The target is a type II toxin-antitoxin system RelE/ParE family toxin from Myroides.

Target sequence: MNYTKNMTYNIVILPSAIHDLDAIFEYYFLISKRILNSFKKEFDKTLKVLKSNPFFQIRYNDIRAISIKKFPYVIFFRVDPYKQMIHIVAVFNTSQNSDKYPV

Starting nanobody (VHH), numbered sequentially along the chain: QVQLVESGGGLVQAGGSLRLSCTASGRTPGSLYSAWFRQAPGKEREFLATVFRLIDFAYYMDSVKGRFTISRDKGKNTVYLQMDSLKPEDTAVYYCTANDRRERNYEYWGQGTQVTVSS

In silico complex, binder last:
Amino acid sequence: MNYTKNMTYNIVILPSAIHDLDAIFEYYFLISKRILNSFKKEFDKTLKVLKSNPFFQIRYNDIRAISIKKFPYVIFFRVDPYKQMIHIVAVFNTSQNSDKYPV
Amino acid sequence: QVQLVESGGGLVQAGGSLRLSCTASGRTPGSLYSAWFRQAPGKEREFLATVFRLIDFAYYMDSVKGRFTISRDKGKNTVYLQMDSLKPEDTAVYYCTANDRRERNYEYWGQGTQVTVSS
């Protein structure tokens, strides 16, 4: 039985998070393709961490958060253990007002 | 308001190719971005790929990277999804979506186009 290795979660990036990523990717694209590619790489690495262990501390309302290394962004997500799904809800700059965090 | 129409779906044998189109009408789409999702029976709708404003850059999920290519024709307000090396697991209804960059909580969806990949 390979449940431990197959207990990886499927990631669904919600339209709200795609909206956030669109703005972030455009921002870094206008600065440097190298920096944009680095952000993509770190974002993808962070998703891989979540797929294997998504049970980071709950911040509020079943929403959890994980920081993207090397960049000032946090991924906000929900976990559905029954369906083994992770819903990526938002990607916010860490300097943003916490009142703008997703609910 | 924006209306999205997907087309190009159909039945194809495994290993084959299809090109999906998503055409936007209504408001000027210059502030919109587009993404492709799909939904197989009994599963949640899953994100596949997005193409960013002014399109020199696209982002793909690992499940389709290297097989699917998203592109845009700005002159026709159309976004394409070229799907190559299709597998039976790619069978789903494919949706395009768009969002106004200013209105994070609003999104527009097409009716979807069925893609069926036979073995």

All structures and outcomes here are computed rather than measured, and each verdict rests on how a predicted interface scores.

The first step, R53W+D56S in CDR2, is predicted to be deleterious. Binder R53 forms a salt bridge with target E26, whereas the uncharged tryptophan finds no stable partner. Position 56 has no lasting target contact as either aspartate or serine, so the lost charge pair may contribute, although the two substitutions are not separated. The starting design remains the current lead.

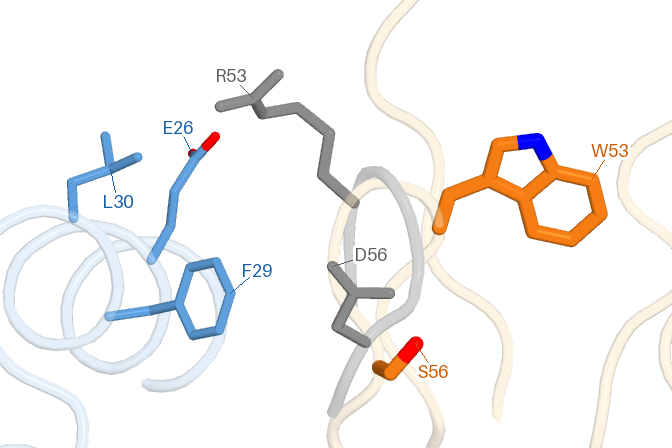
R53W+D56S near target E26, F29 and L30, with old side chains in gray, new ones in orange and target residues in blue. These views use one predicted model apiece and draw its polar contacts as dashes; only those that persist from model to model count as bonds in the text.

With R53H+D56Y, predicted binding is essentially unchanged, and the lead is kept. Histidine also gives up the salt bridge to target E26, the tyrosine makes no steady contact, and binder K65 comes near the like-charged target K40. The bridge thus appears dispensable, and its loss alone probably does not explain the previous step.

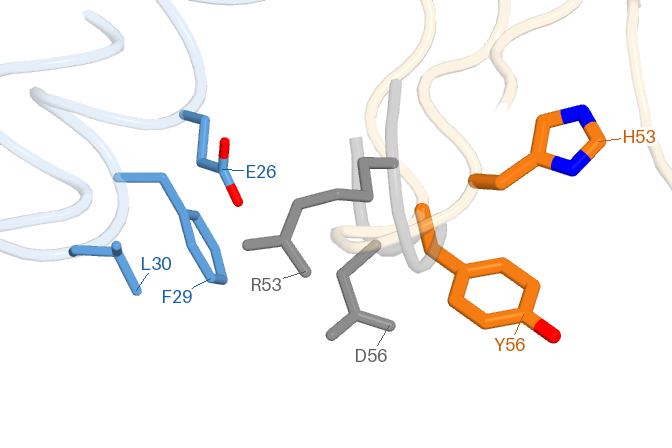
R53H+D56Y beside target E26, F29 and L30.

Y33S+R104P comes out behind in the prediction. In CDR1, Y33 lies against target I18, H19 and D22 and bonds to the H19 backbone, while serine offers only a hydrogen bond to D22. In CDR3, proline retains contact with target H19 but lacks the arginine's salt bridge to D20, hydrogen bond to the V89 backbone and packing against F92. Either loss could be responsible, and neither substitution is kept.

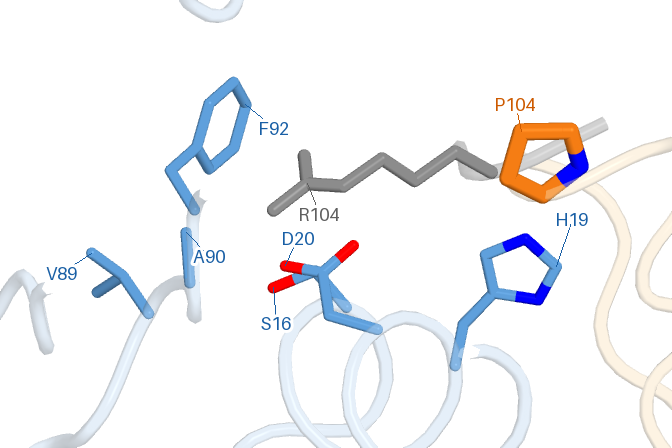
R104P with target S16, H19, D20, V89 and F92.

The L32Y+F52I+I55V+E107Q variant is predicted to bind far more tightly and becomes the current lead. Binder I52 keeps the phenylalanine's contacts with target D22 and F25 but reaches I18 in place of L21. Nearby, binder R53 gains a salt bridge to target D22, and binder D56 a backbone hydrogen bond to target K40. Positions 32 and 55 have no steady contact before or after, and position 107 releases target P15. The smaller, branched residue at 52 may seat CDR2 better against the helix, but the gain belongs to the four substitutions together.

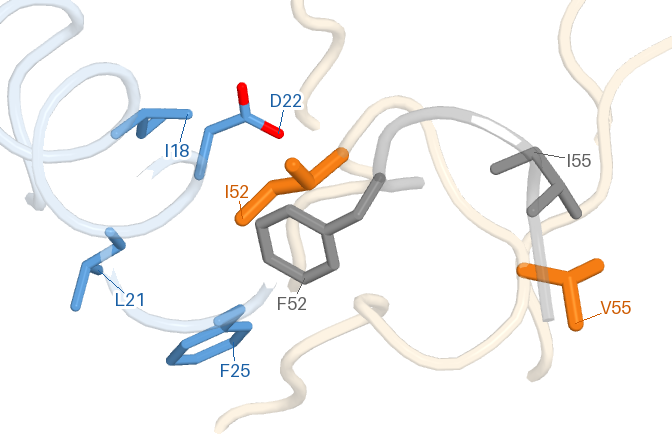
F52I+I55V with target I18, L21, D22 and F25.

T50L+F57V+Y59F+R104T is far inferior by the score and is discarded. In the lead, binder T50 meets target I18, binder F57 covers target F25, E26, F29 and L36, and binder Y59 sits among target I13, F43 and L47 while hydrogen bonding to D44. The variant moves to another surface, including target Y60, I63, F76 and F92, and binder T104 only grazes target A23. Removing an aromatic ring and the tyrosine hydroxyl together may leave the original site too poorly anchored.

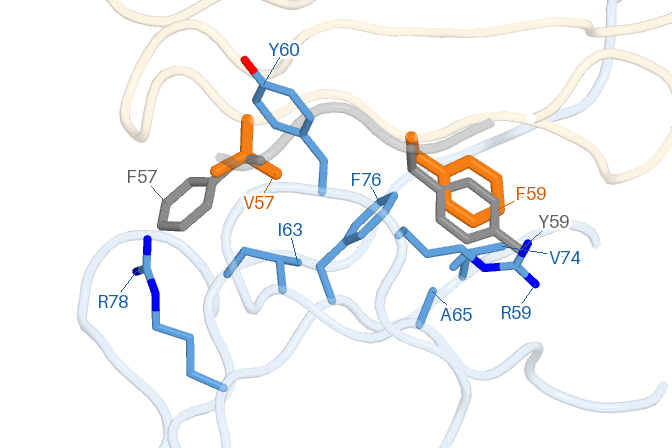
Y59F+F57V near target R59, Y60, I63, A65 and F76, with the old binder laid onto the new pose.

After I52K+D56F+Y59D+R104L, predicted binding is much weaker, so the lead stands. The variant cannot be placed reliably, and its contacts are unknown. Plausibly, charge is unwelcome where binder I52 meets target I18 and F25 and where binder Y59 meets target I13, F43 and L47, since burying an unpaired charge against nonpolar side chains is costly.

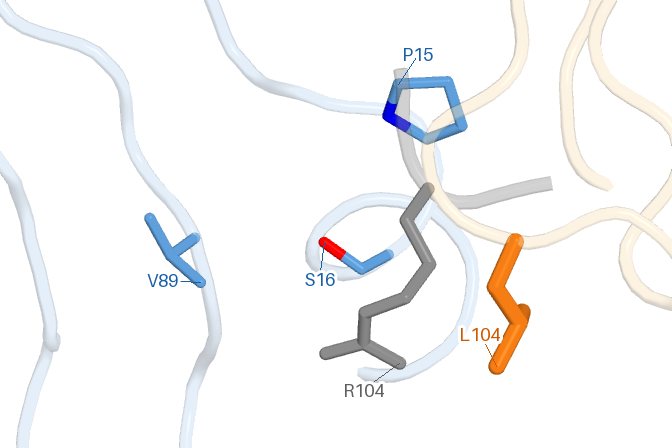
R104L near target P15, S16 and V89, with the variant laid onto the lead's pose.

R104P+N105T is predicted to bind more weakly and is not retained. In the lead, binder R104 rests on target S16. Proline only brushes target L14, P15 and S16, and position 105 is marginal with either side chain. Bonds elsewhere also disappear, including those from binder Y33 to target H19 and from binder R53 to target E26, suggesting that a change in CDR3 can disturb the other loops.

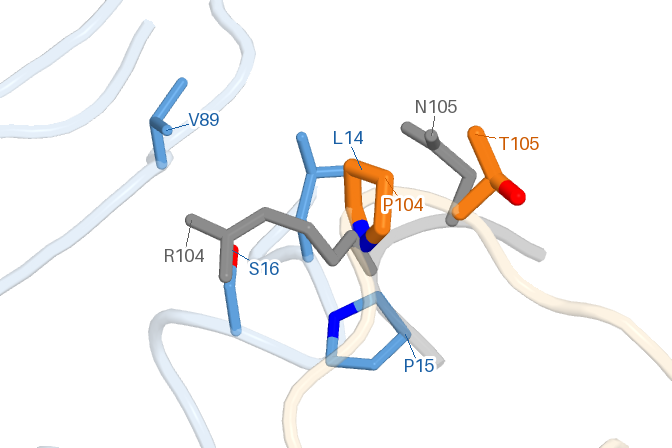
R104P+N105T with target L14, P15, S16 and V89.

The next step, Y33K+I52F+D56K+R104H, falls far behind in the prediction and is dropped. No dependable binding mode emerges. The substitutions remove the binder Y33 ring from target I18, H19 and D22, restore the bulkier residue at 52, and put a lysine at a position whose backbone bonds to target K40. Lost packing and charge repulsion are both possible causes.

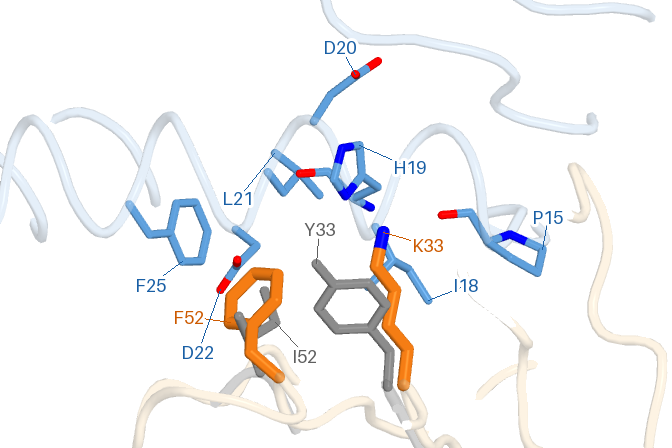
Y33K+I52F near target I18, H19, D22 and F25, with the variant superimposed on the lead's pose.

E103D+R104P is inferior by the score, leaving the lead unchanged. Binder D103 gains a main-chain hydrogen bond with target S16, which the glutamate scarcely touches, but proline again only skims target L14 to S16. Binder D56 loses its bond to target K40, and binder D62 its salt bridge to target K48. Three variants with P104 have now fallen behind, which implicates proline without isolating it.

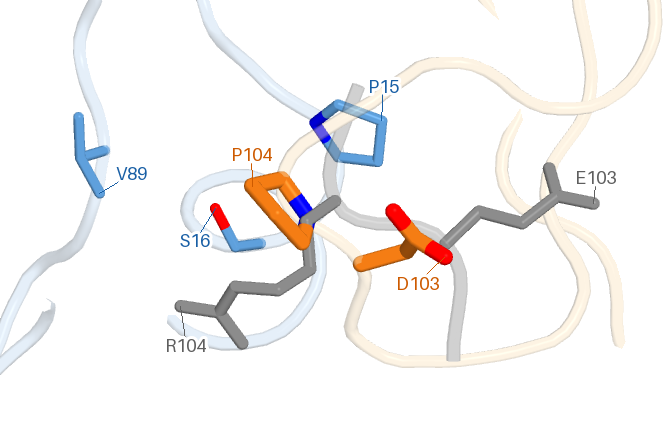
R104P+E103D with target P15, S16 and V89.

Y33L+F57L is predicted to be strongly deleterious and is rejected. Binder L33 keeps none of the tyrosine's packing or its hydrogen bonds to target H19 and D22. Binder L57 only just reaches target F25, whereas phenylalanine spans F25, E26, F29 and L36. Leucine is hydrophobic, but in this pose it apparently lacks the reach and flat surface of the rings it replaces.

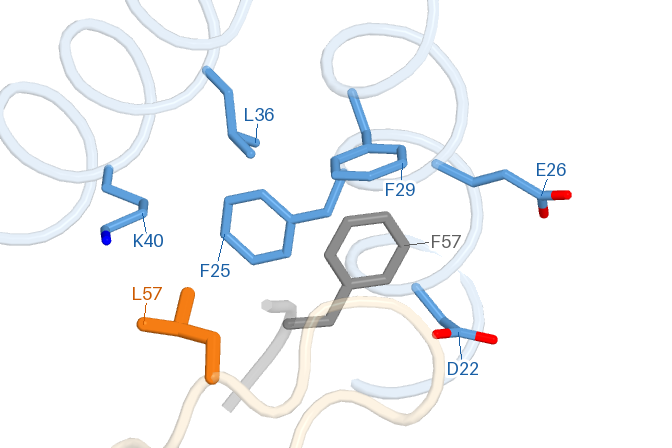
F57L with target F25, E26, F29 and L36.

For Y33S+N99A, predicted binding is weaker, and the lead is again kept. Binder S33 touches target P15 instead of I18, H19 and D22, and the tyrosine's hydrogen bonds are gone. Position 99 contacts target P15 as either asparagine or alanine, so the uncompensated loss at 33 is the likelier cause.

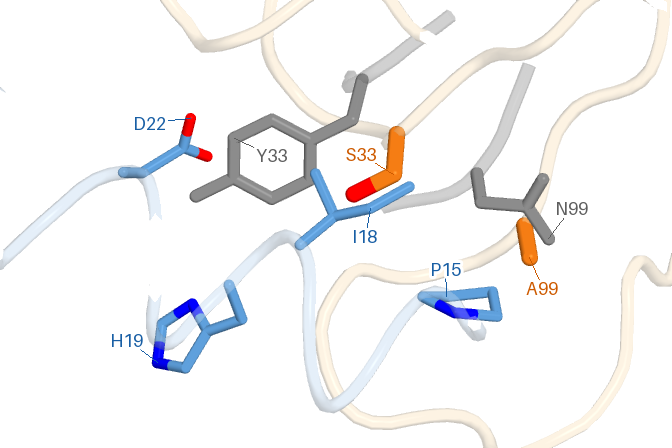
Y33S+N99A with target P15, I18, H19 and D22.

R53W+D56G+F57V+A58T comes out ahead in the prediction and becomes the current lead. Binder W53, G56 and T58 make no stable contacts, and the arginine's salt bridges to target D22 and E26 are lost. The pose shifts, however, bringing binder V57 against target F25 and K40, binder L54 against target E26 and F29, and binder V55 against target F25. Glycine may let CDR2 rearrange and present these aliphatic residues to the aromatic patch. R53W and F57V each appeared earlier in an unfavorable combination, so their value seems to depend on their neighbors.

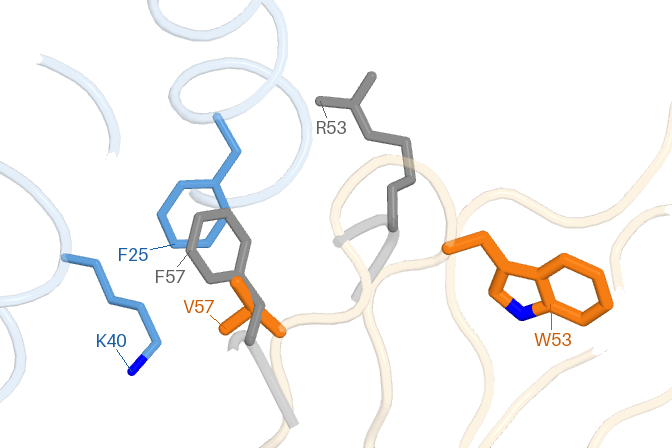
F57V+R53W near target F25 and K40, with the old binder laid onto the new pose.

The I52R+Y59T variant is predicted to bind far more weakly and is set aside. It has no reliable placement on the target. In the lead, binder I52 contacts target L21, D22 and F25, while binder Y59 lies against target I13, F43 and L47 and bonds to D44. Threonine is probably too short for that role, and arginine may fit poorly at 52 despite the nearby acid.

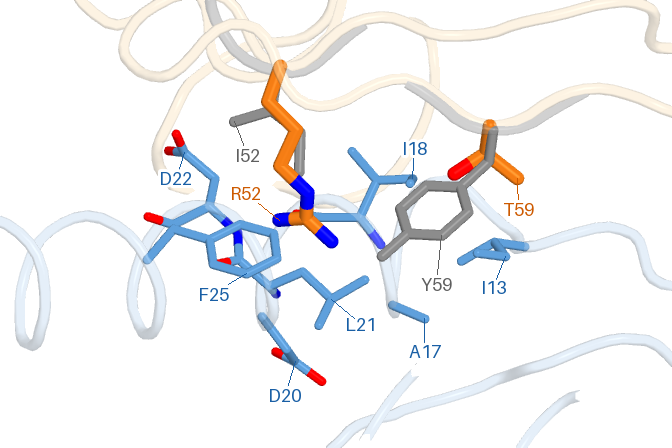
Y59T+I52R near target I13, L21, D22 and F25, with the variant laid onto the lead's pose.

R101D+R104Y is much inferior by the score and is not carried forward. The complex is too uncertain for new contacts to be read. In the lead, binder R101 pairs with target D22 and E26, and binder R104 pairs with target D20 while also engaging S16 and H19. Reversing one charge and removing the other likely spoils the match between CDR3 and this acidic helix.

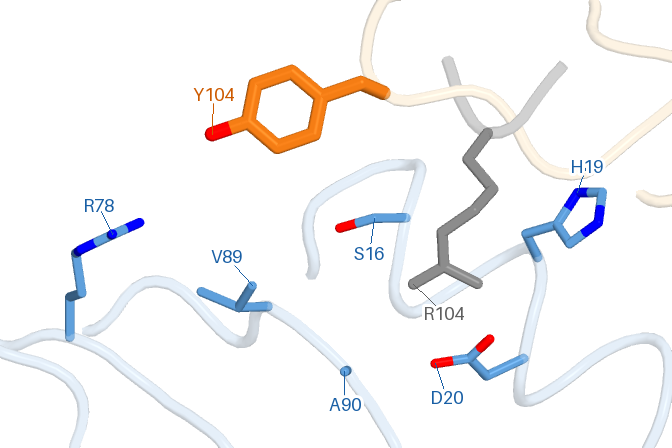
R104Y near target S16, H19, D20 and V89, with the variant superimposed on the lead's pose.

Predicted binding is far weaker with I52V+R101N+R104N+Y106F, and the lead stays. Again no pose can be trusted. Asparagine cannot reproduce either arginine's salt bridges, so simply neutralizing these positions may be costly. The same step also shortens residue 52 and removes the hydroxyl of binder Y106, a residue that contacts target P15, so the cause remains open.

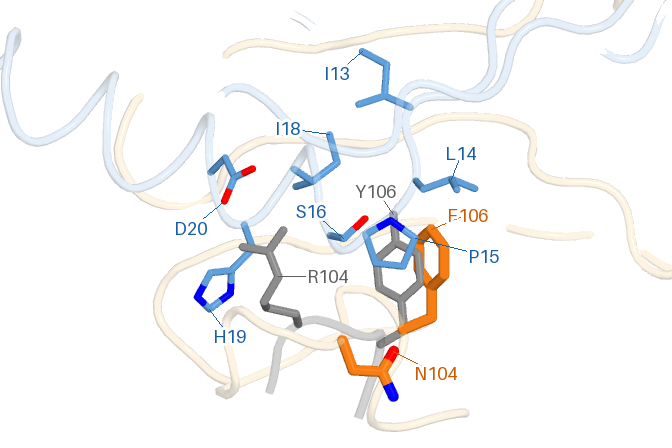
R104N+Y106F near target P15, S16, H19 and D20, with the variant laid onto the lead's pose.

Y33S+L54R is predicted to be beneficial and gives the new current lead. Binder R54 exchanges the leucine's packing against target E26 and F29 for a salt bridge with E26. Binder S33 gives up the tyrosine's contacts with target I18 and H19 but hydrogen bonds to D22. As the pose shifts, binder Y32 enters the interface, bonding to target E26 and the D22 backbone. This compensation may explain why Y33S is accommodated here after appearing in two unfavorable variants.

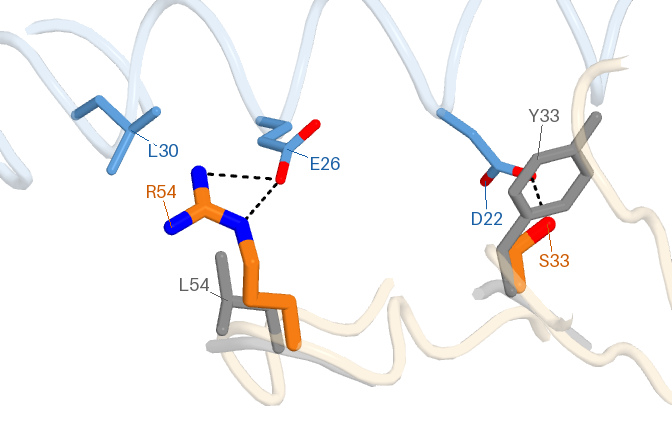
Y33S+L54R near target D22, E26 and L30, with the old binder laid onto the new pose.

R54T+E103S is predicted to be neutral and does not replace the lead. Binder T54 holds target E26 through a hydrogen bond instead of a salt bridge, and position 103 stays at the fringe of target H19. The backbones of binder D100 and R101 gain bonds to that histidine. A neutral polar partner for target E26 therefore appears sufficient in this setting.

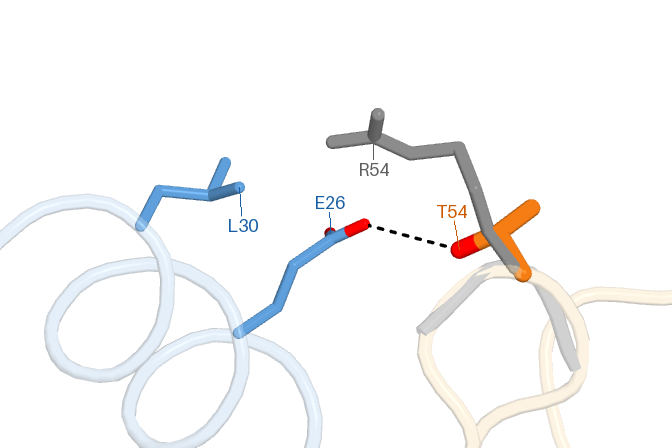
R54T with target E26 and L30.

I52H+V55I+Y59W+N105I comes out far behind in the prediction and is discarded. Binder W59 keeps the hydrogen bond to target D44 and extends to I13, L21 and L47, while binder I55 adds contact with target E26. However, binder H52 loses target D22 and F25, binder Y32 loses its hydrogen bonds, and position 105 gives up its slight contacts. The added packing evidently does not offset the other changes.

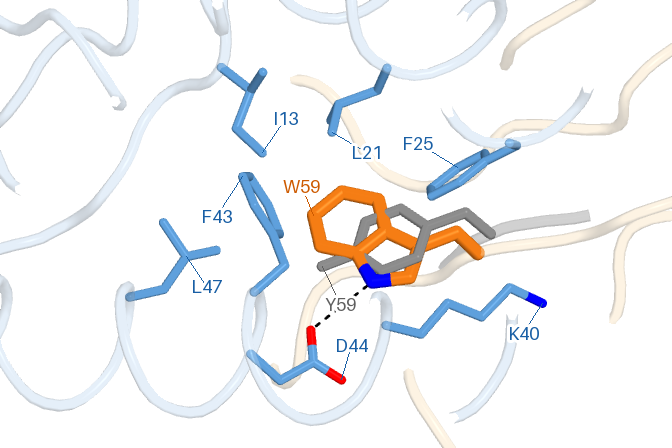
Y59W with target I13, L21, F25, F43, D44 and L47.

With I52F+T58S, predicted binding is much weaker, and the lead is retained. Binder S58 preserves the backbone hydrogen bond to target K40. Binder F52 still meets target D22 and F25, trading E26 for L21. These modest contact changes do not explain so large a drop, although a poorer fit of the ring would agree with the earlier gain from the set containing F52I.

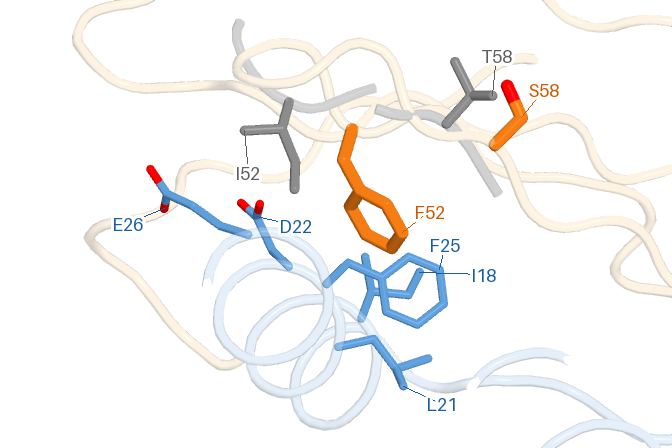
I52F+T58S with target I18, L21, D22, F25 and E26.

The best design overall carries L32Y+Y33S+F52I+R53W+L54R+I55V+D56G+F57V+A58T+E107Q. It is far superior to the start by the score, and its interface is predicted with confidence.

Final sequence: QVQLVESGGGLVQAGGSLRLSCTASGRTPGSYSSAWFRQAPGKEREFLATVIWRVGVTYYMDSVKGRFTISRDKGKNTVYLQMDSLKPEDTAVYYCTANDRRERNYQYWGQGTQVTVSS

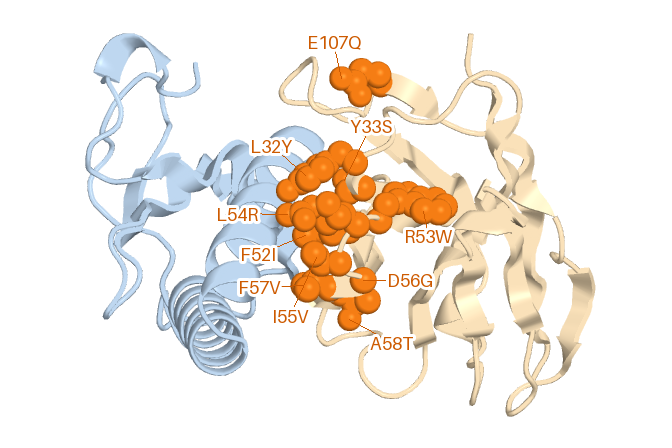
The final complex, with the target in pale blue, the binder in pale orange and side chains that differ from the start as orange spheres.

The predictions favor a binder that combines hydrophobic packing with polar partners for the target's acids. Binder F37, F47, T50 and M61 cover target I13, P15 and I18. Compact aliphatic residues, binder I52, V55 and V57, meet target F25, F29 and L36. Binder Y59 supplies both a ring for target F25 and F43 and a hydrogen bond to D44. On the acidic helix, binder Y32, S33, T50 and Y106 hydrogen bond to target D22, and binder Y32 and R54 engage target E26, with threonine apparently also adequate at 54. Binder R104 bridges to target D20 and reaches the V89 backbone.

The predictions disfavor every variant that replaces binder I52, Y59 or R104, although each carries other substitutions too. They also argue against charges at 52 or 59, proline at 104, and removing the arginines at 101 and 104 together. Smaller residues at 33 and 57 are favored only where neighboring residues take up new contacts, so those rings are best not removed without such compensation.